Scientist: This site on ZipA, a cell division protein from Roseobacteraceae, mixes exposed hydrophobic side chains with charged and polar ones. How can a 77-residue minibinder cover the greasy parts while satisfying their polar neighbours?

The target sequence is: MTEAASKLFLFCGKPASGKSTLAHRLAGSDRTVVIAEDAWLAALFSDQMSAISDYVRCSGKLRDIMGPHIISLLRAGTSVVLDYPANTLKARAWMQGLAKSANAIGELHYLDVADETCKARLRKRNDAGEHPFQLTDAQFDELCSHFVAPTDDEGFQIIVHHQA

The starting binder, our first template, is: QDIIEFLENAIAEVKDNGEDFTAESLEAAFSLFFFLYSKGFGKNGKDPNMTEEERKKFRKKLQKFLEFLQRFMRRFQ

Co-folded model of the target and the binder:
């Protein structure tokens, strides 16, 4: 057996950048489990979420229990794909804290895909008649104004993915 | 449980209180927007528990939610 440290896998990228595809692929890795915030919120709290404040309260409760659980998994040698938004410094600081507490590697997958490529993908999905939410280019730009590209000083092992 | 009703409540909350939102409250509202957005564009491309009529309604409401969030966002950008 190698003595390689377990990993906490995180994903950072704009809408339609490919985060879900990459997360799914990594979830198939040996000794790796997925923790998806949306699945857990829905399963545990769907009957308690009727307003924004409920979402904040319920997601806070989830993190309070899942944080220690993730640390325990990592310490036991199990890698974790964390399907939580990692697009802001605040979110990534919390996630790095988990990896650090577990003496695990925080592996951040940064999907550095050009805005025009993401916009084109969104338009293609709309033209396919899938009835998705349609973002204008201006709406895409506004949503992405909260996106913060990761930097080396955050403490992650950063793996950059480009759409050539 | 009714994700459309939840979205309607969120829209009303931003509409009624958005001028009083702190930066943190707007951040939470955008986090909720992205959570709901992922439900409409998840791994399967469609939420299998929604009828076609429900998906159309959800999409329209989600766009309205974003429009209200954008109205108040510039105060903190």

Colleague: We can compare variants with the template, meaning the best design so far. All structures and binding changes here come from computer prediction, not measurement.

Scientist: Would you expect Leu32Phe to help this binder engage the target?

Colleague: No, it should hinder engagement. Leu32, on binder helix 2, rests against the target's Ile52 and Tyr55. Phenylalanine may be too bulky there, though the variant cannot be placed reliably.

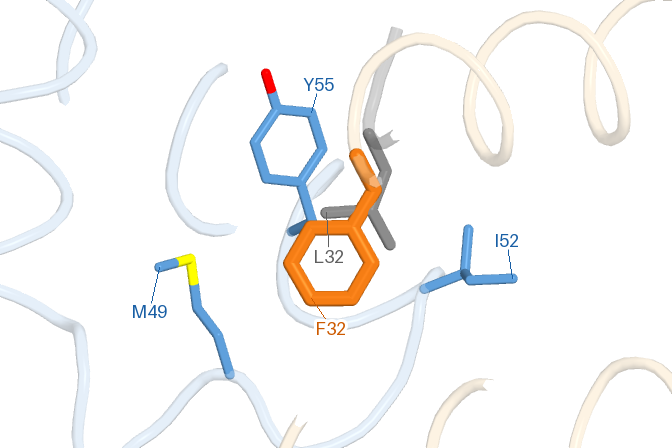
Leu32Phe near target Met49, Ile52 and Tyr55, with the old side chain gray, the new one orange and target residues blue. In every panel, a dashed line is a polar contact in that particular model; a bond that most other predictions lack is treated as absent in the text.

Scientist: Is Gln1Tyr likely to strengthen binding?

Colleague: No, it is predicted to weaken it. Gln1, at the binder's tip, has no lasting target contact, and the variant's placement is uncertain, so contacts don't explain this.

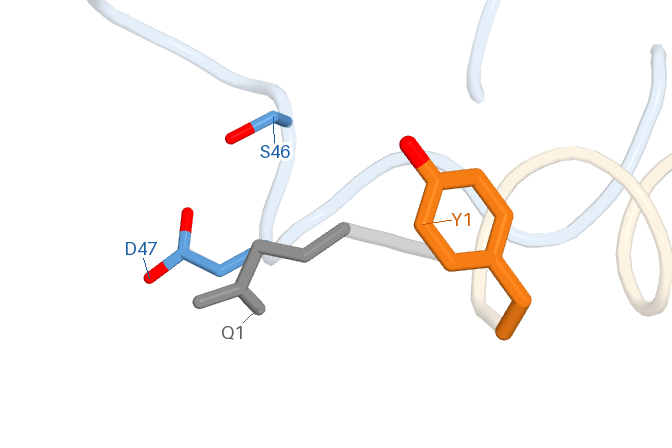
Gln1Tyr, overlaid on the earlier pose, near target Ser46 and Asp47.

Scientist: If the Leu66Gln variant were made, would it lose grip?

Colleague: Yes, its predicted grip loosens greatly. Leu66, on helix 3, touches target Phe133, Gln139 and Leu143. No dependable pose emerges, but a polar amide plausibly suits that largely greasy patch poorly.

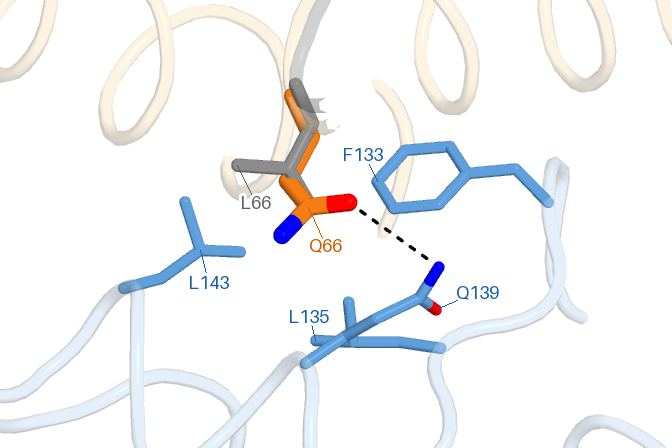
Leu66Gln near target Phe133, Leu135, Gln139 and Leu143.

Scientist: Say we engineered Phe6His/Gln77Asn into the binder. Gain, loss, or no real change?

Colleague: A large predicted loss, with no trustworthy pose. Phe6, on helix 1, covers target Met49, Ser50 and Ala51, while the terminal Gln77 only grazes target Ser145. I suspect the smaller, more polar ring, but neither replacement is isolated.

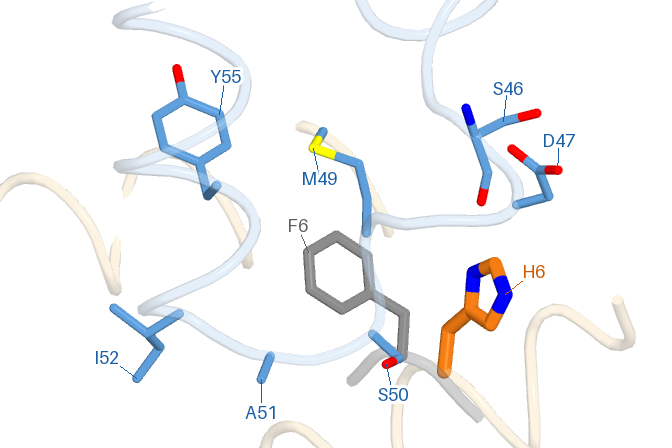
Phe6His near target Met49, Ser50 and Ala51.

Scientist: True or false: with Phe35His/Glu67Pro, the binder no longer binds as well as the template.

Colleague: True, it is predicted to bind far less well, and its position is unresolved. Phe35 lies against target Asp38, Leu41 and Tyr55, and Glu67 skims target Gln139. Histidine offers less hydrophobic surface, and proline could disrupt helix 3. Either might be responsible.

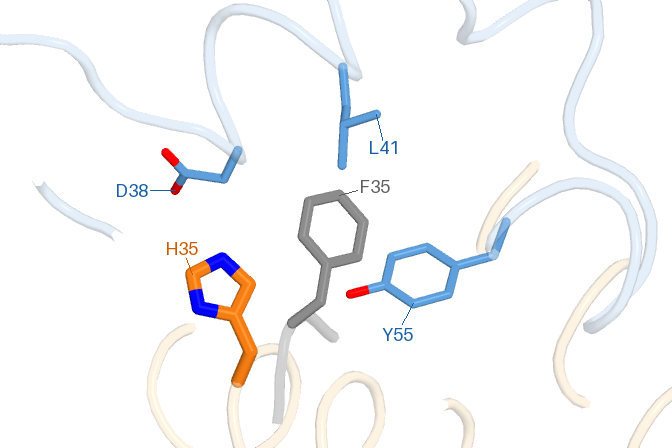
Phe35His, overlaid on the earlier pose, near target Asp38, Leu41 and Tyr55.

Scientist: Would you expect Arg59Ala to loosen the binder's hold?

Colleague: No, the predicted hold tightens greatly, and this becomes the template. Arg59, on helix 3, touches target Pro132, whereas alanine meets both Pro132 and Phe133. A methyl group probably lets that loop settle closer. The binder's Arg55 also reaches target Pro132, Gln70 hydrogen-bonds to the backbone of target Gln139, and Arg74 meets target Glu142, although a little contact elsewhere is lost.

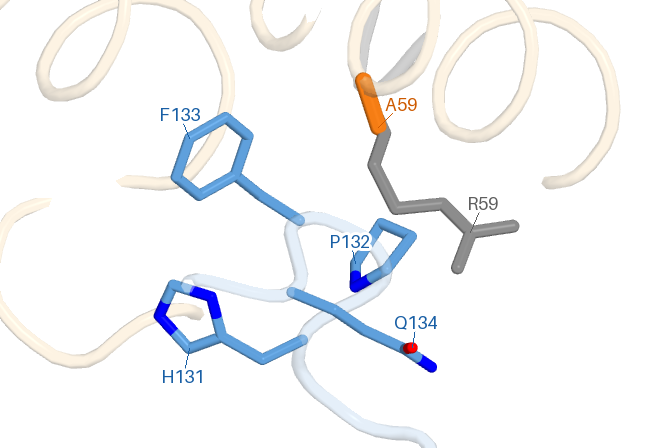
Arg59Ala beside target His131, Pro132, Phe133 and Gln134.

Scientist: Would you expect Phe6Trp/Leu62Trp to help engagement?

Colleague: No, it should hinder it severely. Phe6 covers the target's Met49 loop, and Leu62 touches target Phe133. Tryptophan could crowd either spot, but without a reliable pose that remains a guess.

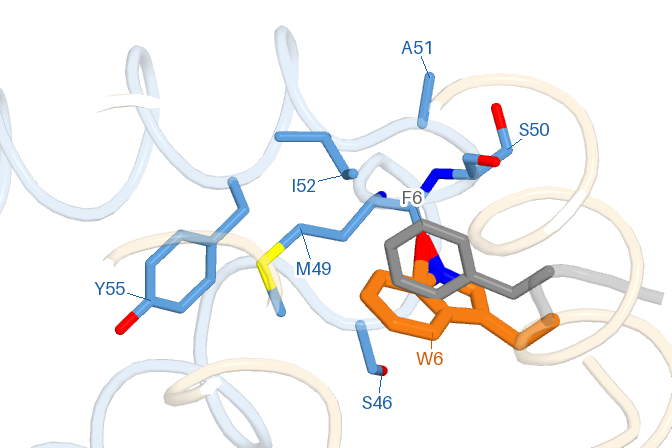
Phe6Trp near target Met49, Ser50, Ala51 and Ile52.

Scientist: Is Lys39Met/Glu67Arg likely to strengthen binding?

Colleague: Yes, a gain is predicted, and both replacements join Ala59 in the template. Lys39, on helix 2, only brushes target Ser46, while methionine settles against target Ala42, a natural partner for an uncharged chain. Binder position 67 skims target Gln139 either way, though reversing its charge could also matter, so the credit can't be divided.

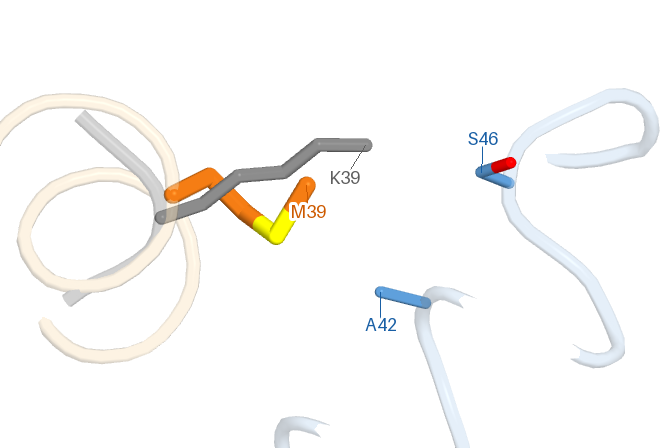
Lys39Met near target Ala42 and Ser46.

Scientist: Would a Leu32Phe/Phe33Trp variant lose grip?

Colleague: Yes, its modelled grip loosens sharply. Phe32 adds target Ala51 to leucine's partners, and Trp33 keeps the old ring's contact with target Phe133. But the binder's Phe6 slips from target Ser50 and Ala51 toward Ser46, suggesting that the added bulk displaces helix 1.

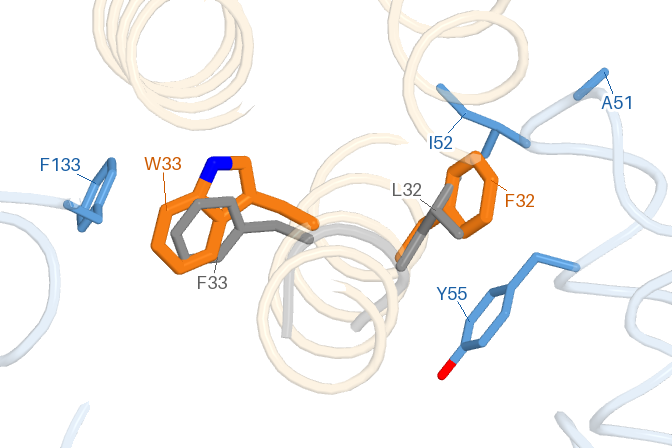
Leu32Phe/Phe33Trp with target Ala51, Ile52, Tyr55 and Phe133.

Scientist: Say we introduced Phe41Glu. Gain, loss, or no real change?

Colleague: A predicted loss. Phe41, on helix 2, spans target His131, Pro132 and Phe133, and glutamate keeps only His131. A carboxylate is presumably a poor cover for those nonpolar rings. The hydrogen bonds from binder Tyr37 to target His131 and from binder Gln70 to target Gln139 also go.

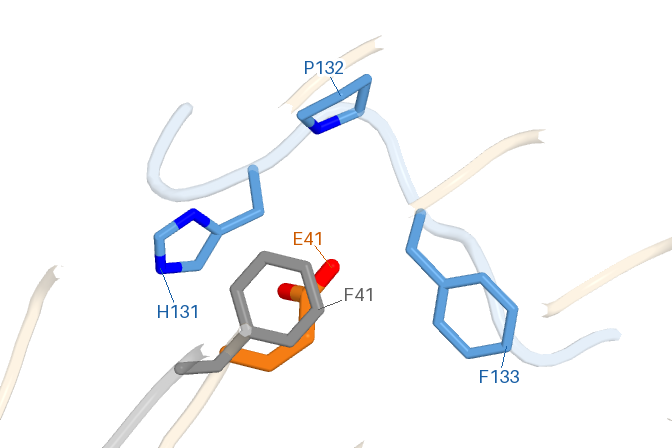
Phe41Glu beside target His131, Pro132 and Phe133.

Scientist: True or false: with Leu32Phe/Ser38Arg, the binder falls behind the template.

Colleague: True, its predicted binding is far weaker. The binder's Ser38 hardly reaches target Asp38, while arginine forms a salt bridge with it and touches target Tyr84. Phe32 keeps leucine's partners. Yet binder Phe6 leaves target Ser50 and Ala51, and binder Phe35 leaves target Ala42. The new charge pair apparently cannot offset disturbed packing.

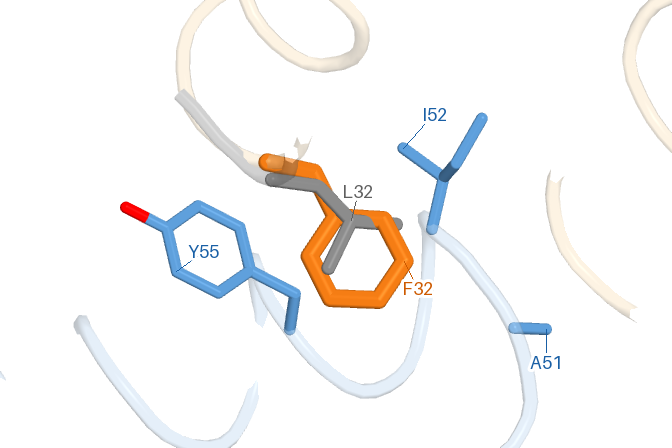
Leu32Phe near target Ala51, Ile52 and Tyr55.

Scientist: Would you expect Glu13Arg/Met73His to loosen the hold?

Colleague: Yes, the computed hold loosens greatly. Glu13, on helix 1, hydrogen-bonds to the backbone of target Ile52, while arginine merely touches target Ala51. On helix 3, His73 gains a hydrogen bond to target Glu142 but drops methionine's contact with target His146. Binder Asn9 and Gln70 lose their bonds to the target backbone, and Arg74 its salt bridge to target Glu142. Either replacement could contribute.

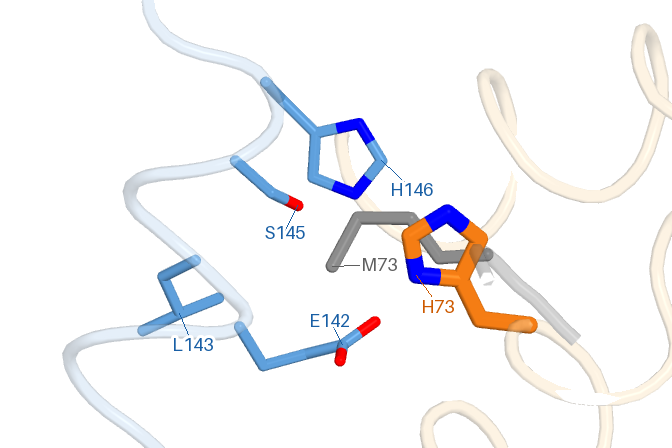
Met73His near target Glu142, Leu143, Ser145 and His146.

Scientist: Would you expect Leu32Phe/Leu66Phe to improve engagement?

Colleague: No, it should hinder it badly. Phe32 again adds target Ala51, and Phe66 extends beyond target Gln139 to Leu135 and Leu143. Meanwhile binder Phe6 loses target Ala51, Phe21 loses target Ile52, and Gln70 loses its backbone bond. The larger rings seem to gain contact at their neighbours' expense.

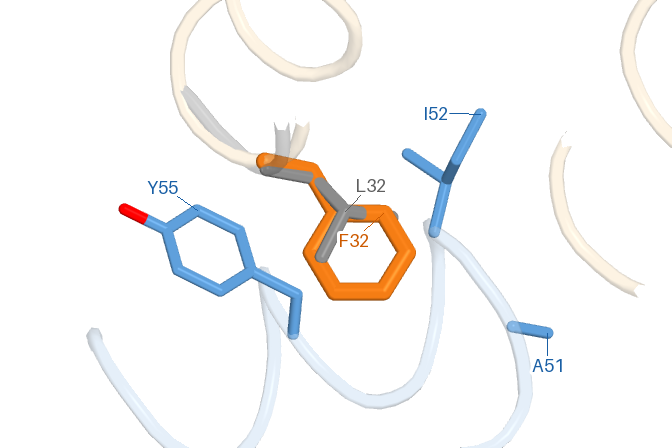
Leu32Phe beside target Ala51, Ile52 and Tyr55.

Scientist: Is Tyr37Arg likely to strengthen binding?

Colleague: No, it is predicted to be neutral, so the template stays. Arginine gives up tyrosine's contact and hydrogen bond with target His131 but still lies against target Phe133. That bond appears dispensable.

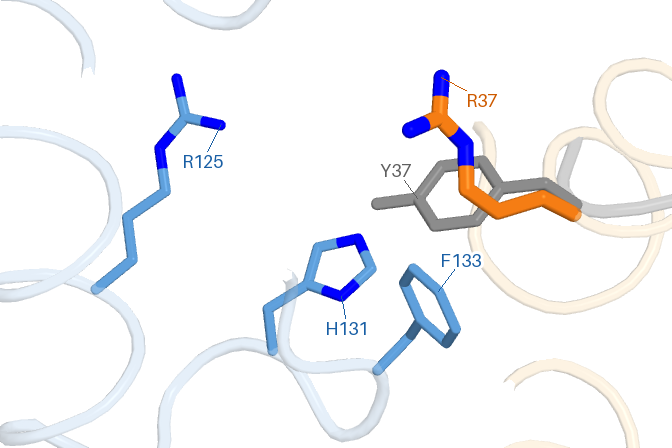
Tyr37Arg near target Arg125, His131 and Phe133.

Scientist: Would a Gln1Met variant lose grip?

Colleague: No, its expected grip is about the same, and Gln1 stays. Methionine reaches target Ser46 where glutamine has no regular partner, but a touch from a probably mobile chain end seems worth little.

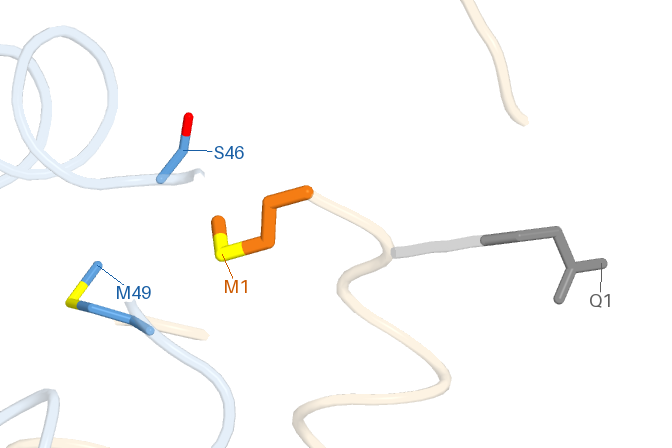
Gln1Met near target Ser46 and Met49, with the old binder overlaid on the new pose.

Scientist: Say we put Leu32Phe alone into the current template. Gain, loss, or no real change?

Colleague: A predicted loss. The ring keeps target Ile52 and Tyr55, but binder Phe6 loses target Ala51, Asn9 loses its bond to target Ser50, and Met39 leaves target Ala42. With the replacement isolated, crowding by the ring looks more convincing.

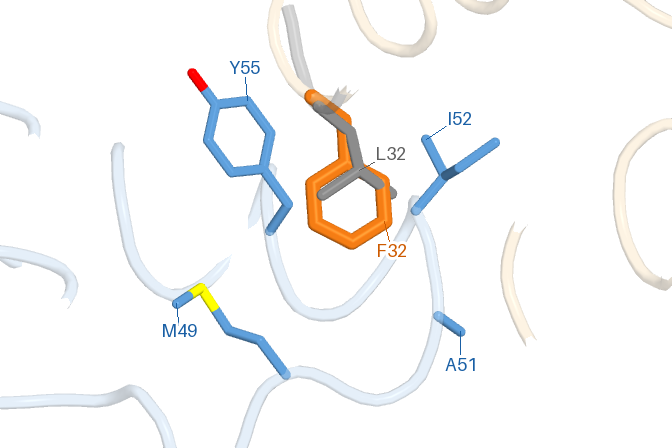
Leu32Phe among target Met49, Ala51, Ile52 and Tyr55.

Scientist: True or false: with Ala10Val/Leu66Phe, the binder no longer matches the template.

Colleague: False, it is predicted to bind about as well, and the template stays. Ala10, on helix 1, grazes target Ile52, while valine rests on both Ala51 and Ile52. Phe66 adds target Glu142 and Leu143. New hydrogen bonds appear elsewhere, but binder Gln70 loses its bond to target Gln139, so the effects may cancel.

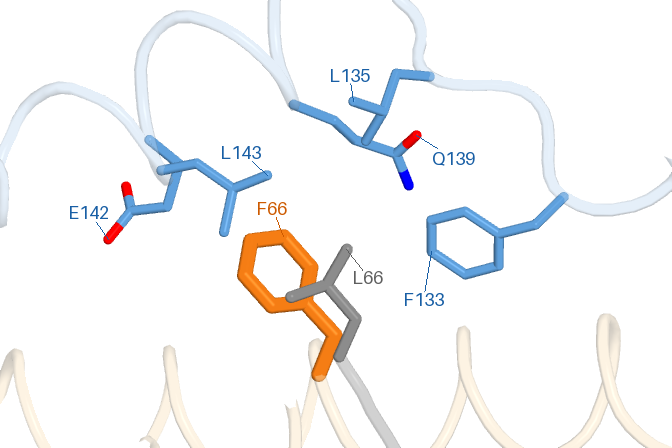
Leu66Phe near target Phe133, Leu135, Gln139, Glu142 and Leu143.

Scientist: Would you expect Arg55Gln to loosen the hold?

Colleague: No, the predicted hold is essentially unchanged, so Arg55 stays. This helix 3 arginine leans on target Pro132, which glutamine only brushes. That contact seems to contribute little.

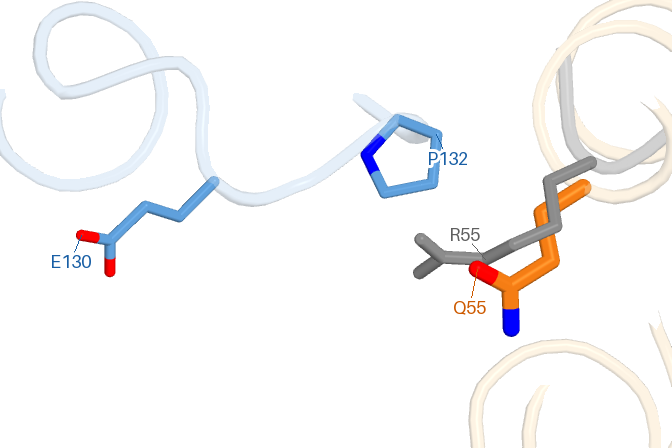
Arg55Gln near target Glu130 and Pro132.

Scientist: Which design comes out best overall?

Colleague: Lys39Met/Arg59Ala/Glu67Arg, which is predicted to bind far better than the start, with a confidently modelled interface.

Its sequence is: QDIIEFLENAIAEVKDNGEDFTAESLEAAFSLFFFLYSMGFGKNGKDPNMTEEERKKFAKKLQKFLRFLQRFMRRFQ

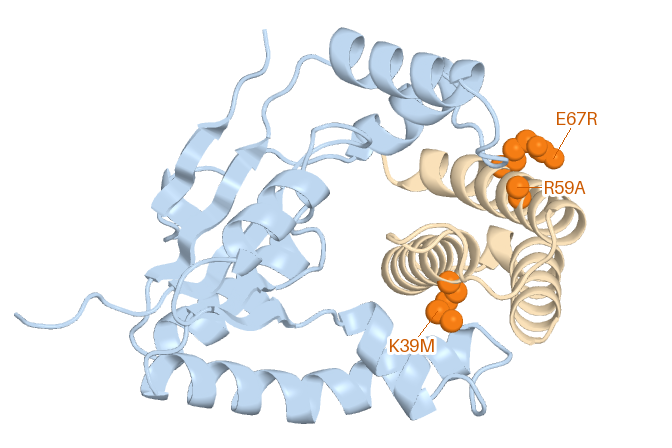
The final complex, with the target pale blue, the binder pale orange and side chains that differ from the start as orange spheres.

Scientist: So what does this target want from a binder?

Colleague: The predictions favor closely fitted hydrophobic cover on two patches. Around target Met49, Ile52 and Tyr55, that comes from binder Phe6, Leu32 and Phe35, with Met39 beside target Ala42. Around target Pro132 and Phe133, it comes from binder Phe33, Phe41, Leu62 and, most clearly, a small alanine at 59. Nearby binder position 66 seems to need a hydrophobic side chain.

At the edges, the favored design has binder Asn9, Glu13 and Gln70 hydrogen-bonding to the target backbone, and Arg74 pairing with target Glu142. Binder positions 37 and 55 tolerate the replacements tried.

The predictions argue against phenylalanine at binder position 32, glutamate at 41, arginine at 59 and glutamine at 66. Paired replacements also suggest caution with tryptophan in snug spots and proline within a helix. A new contact is a poor bargain when it dislodges existing ones.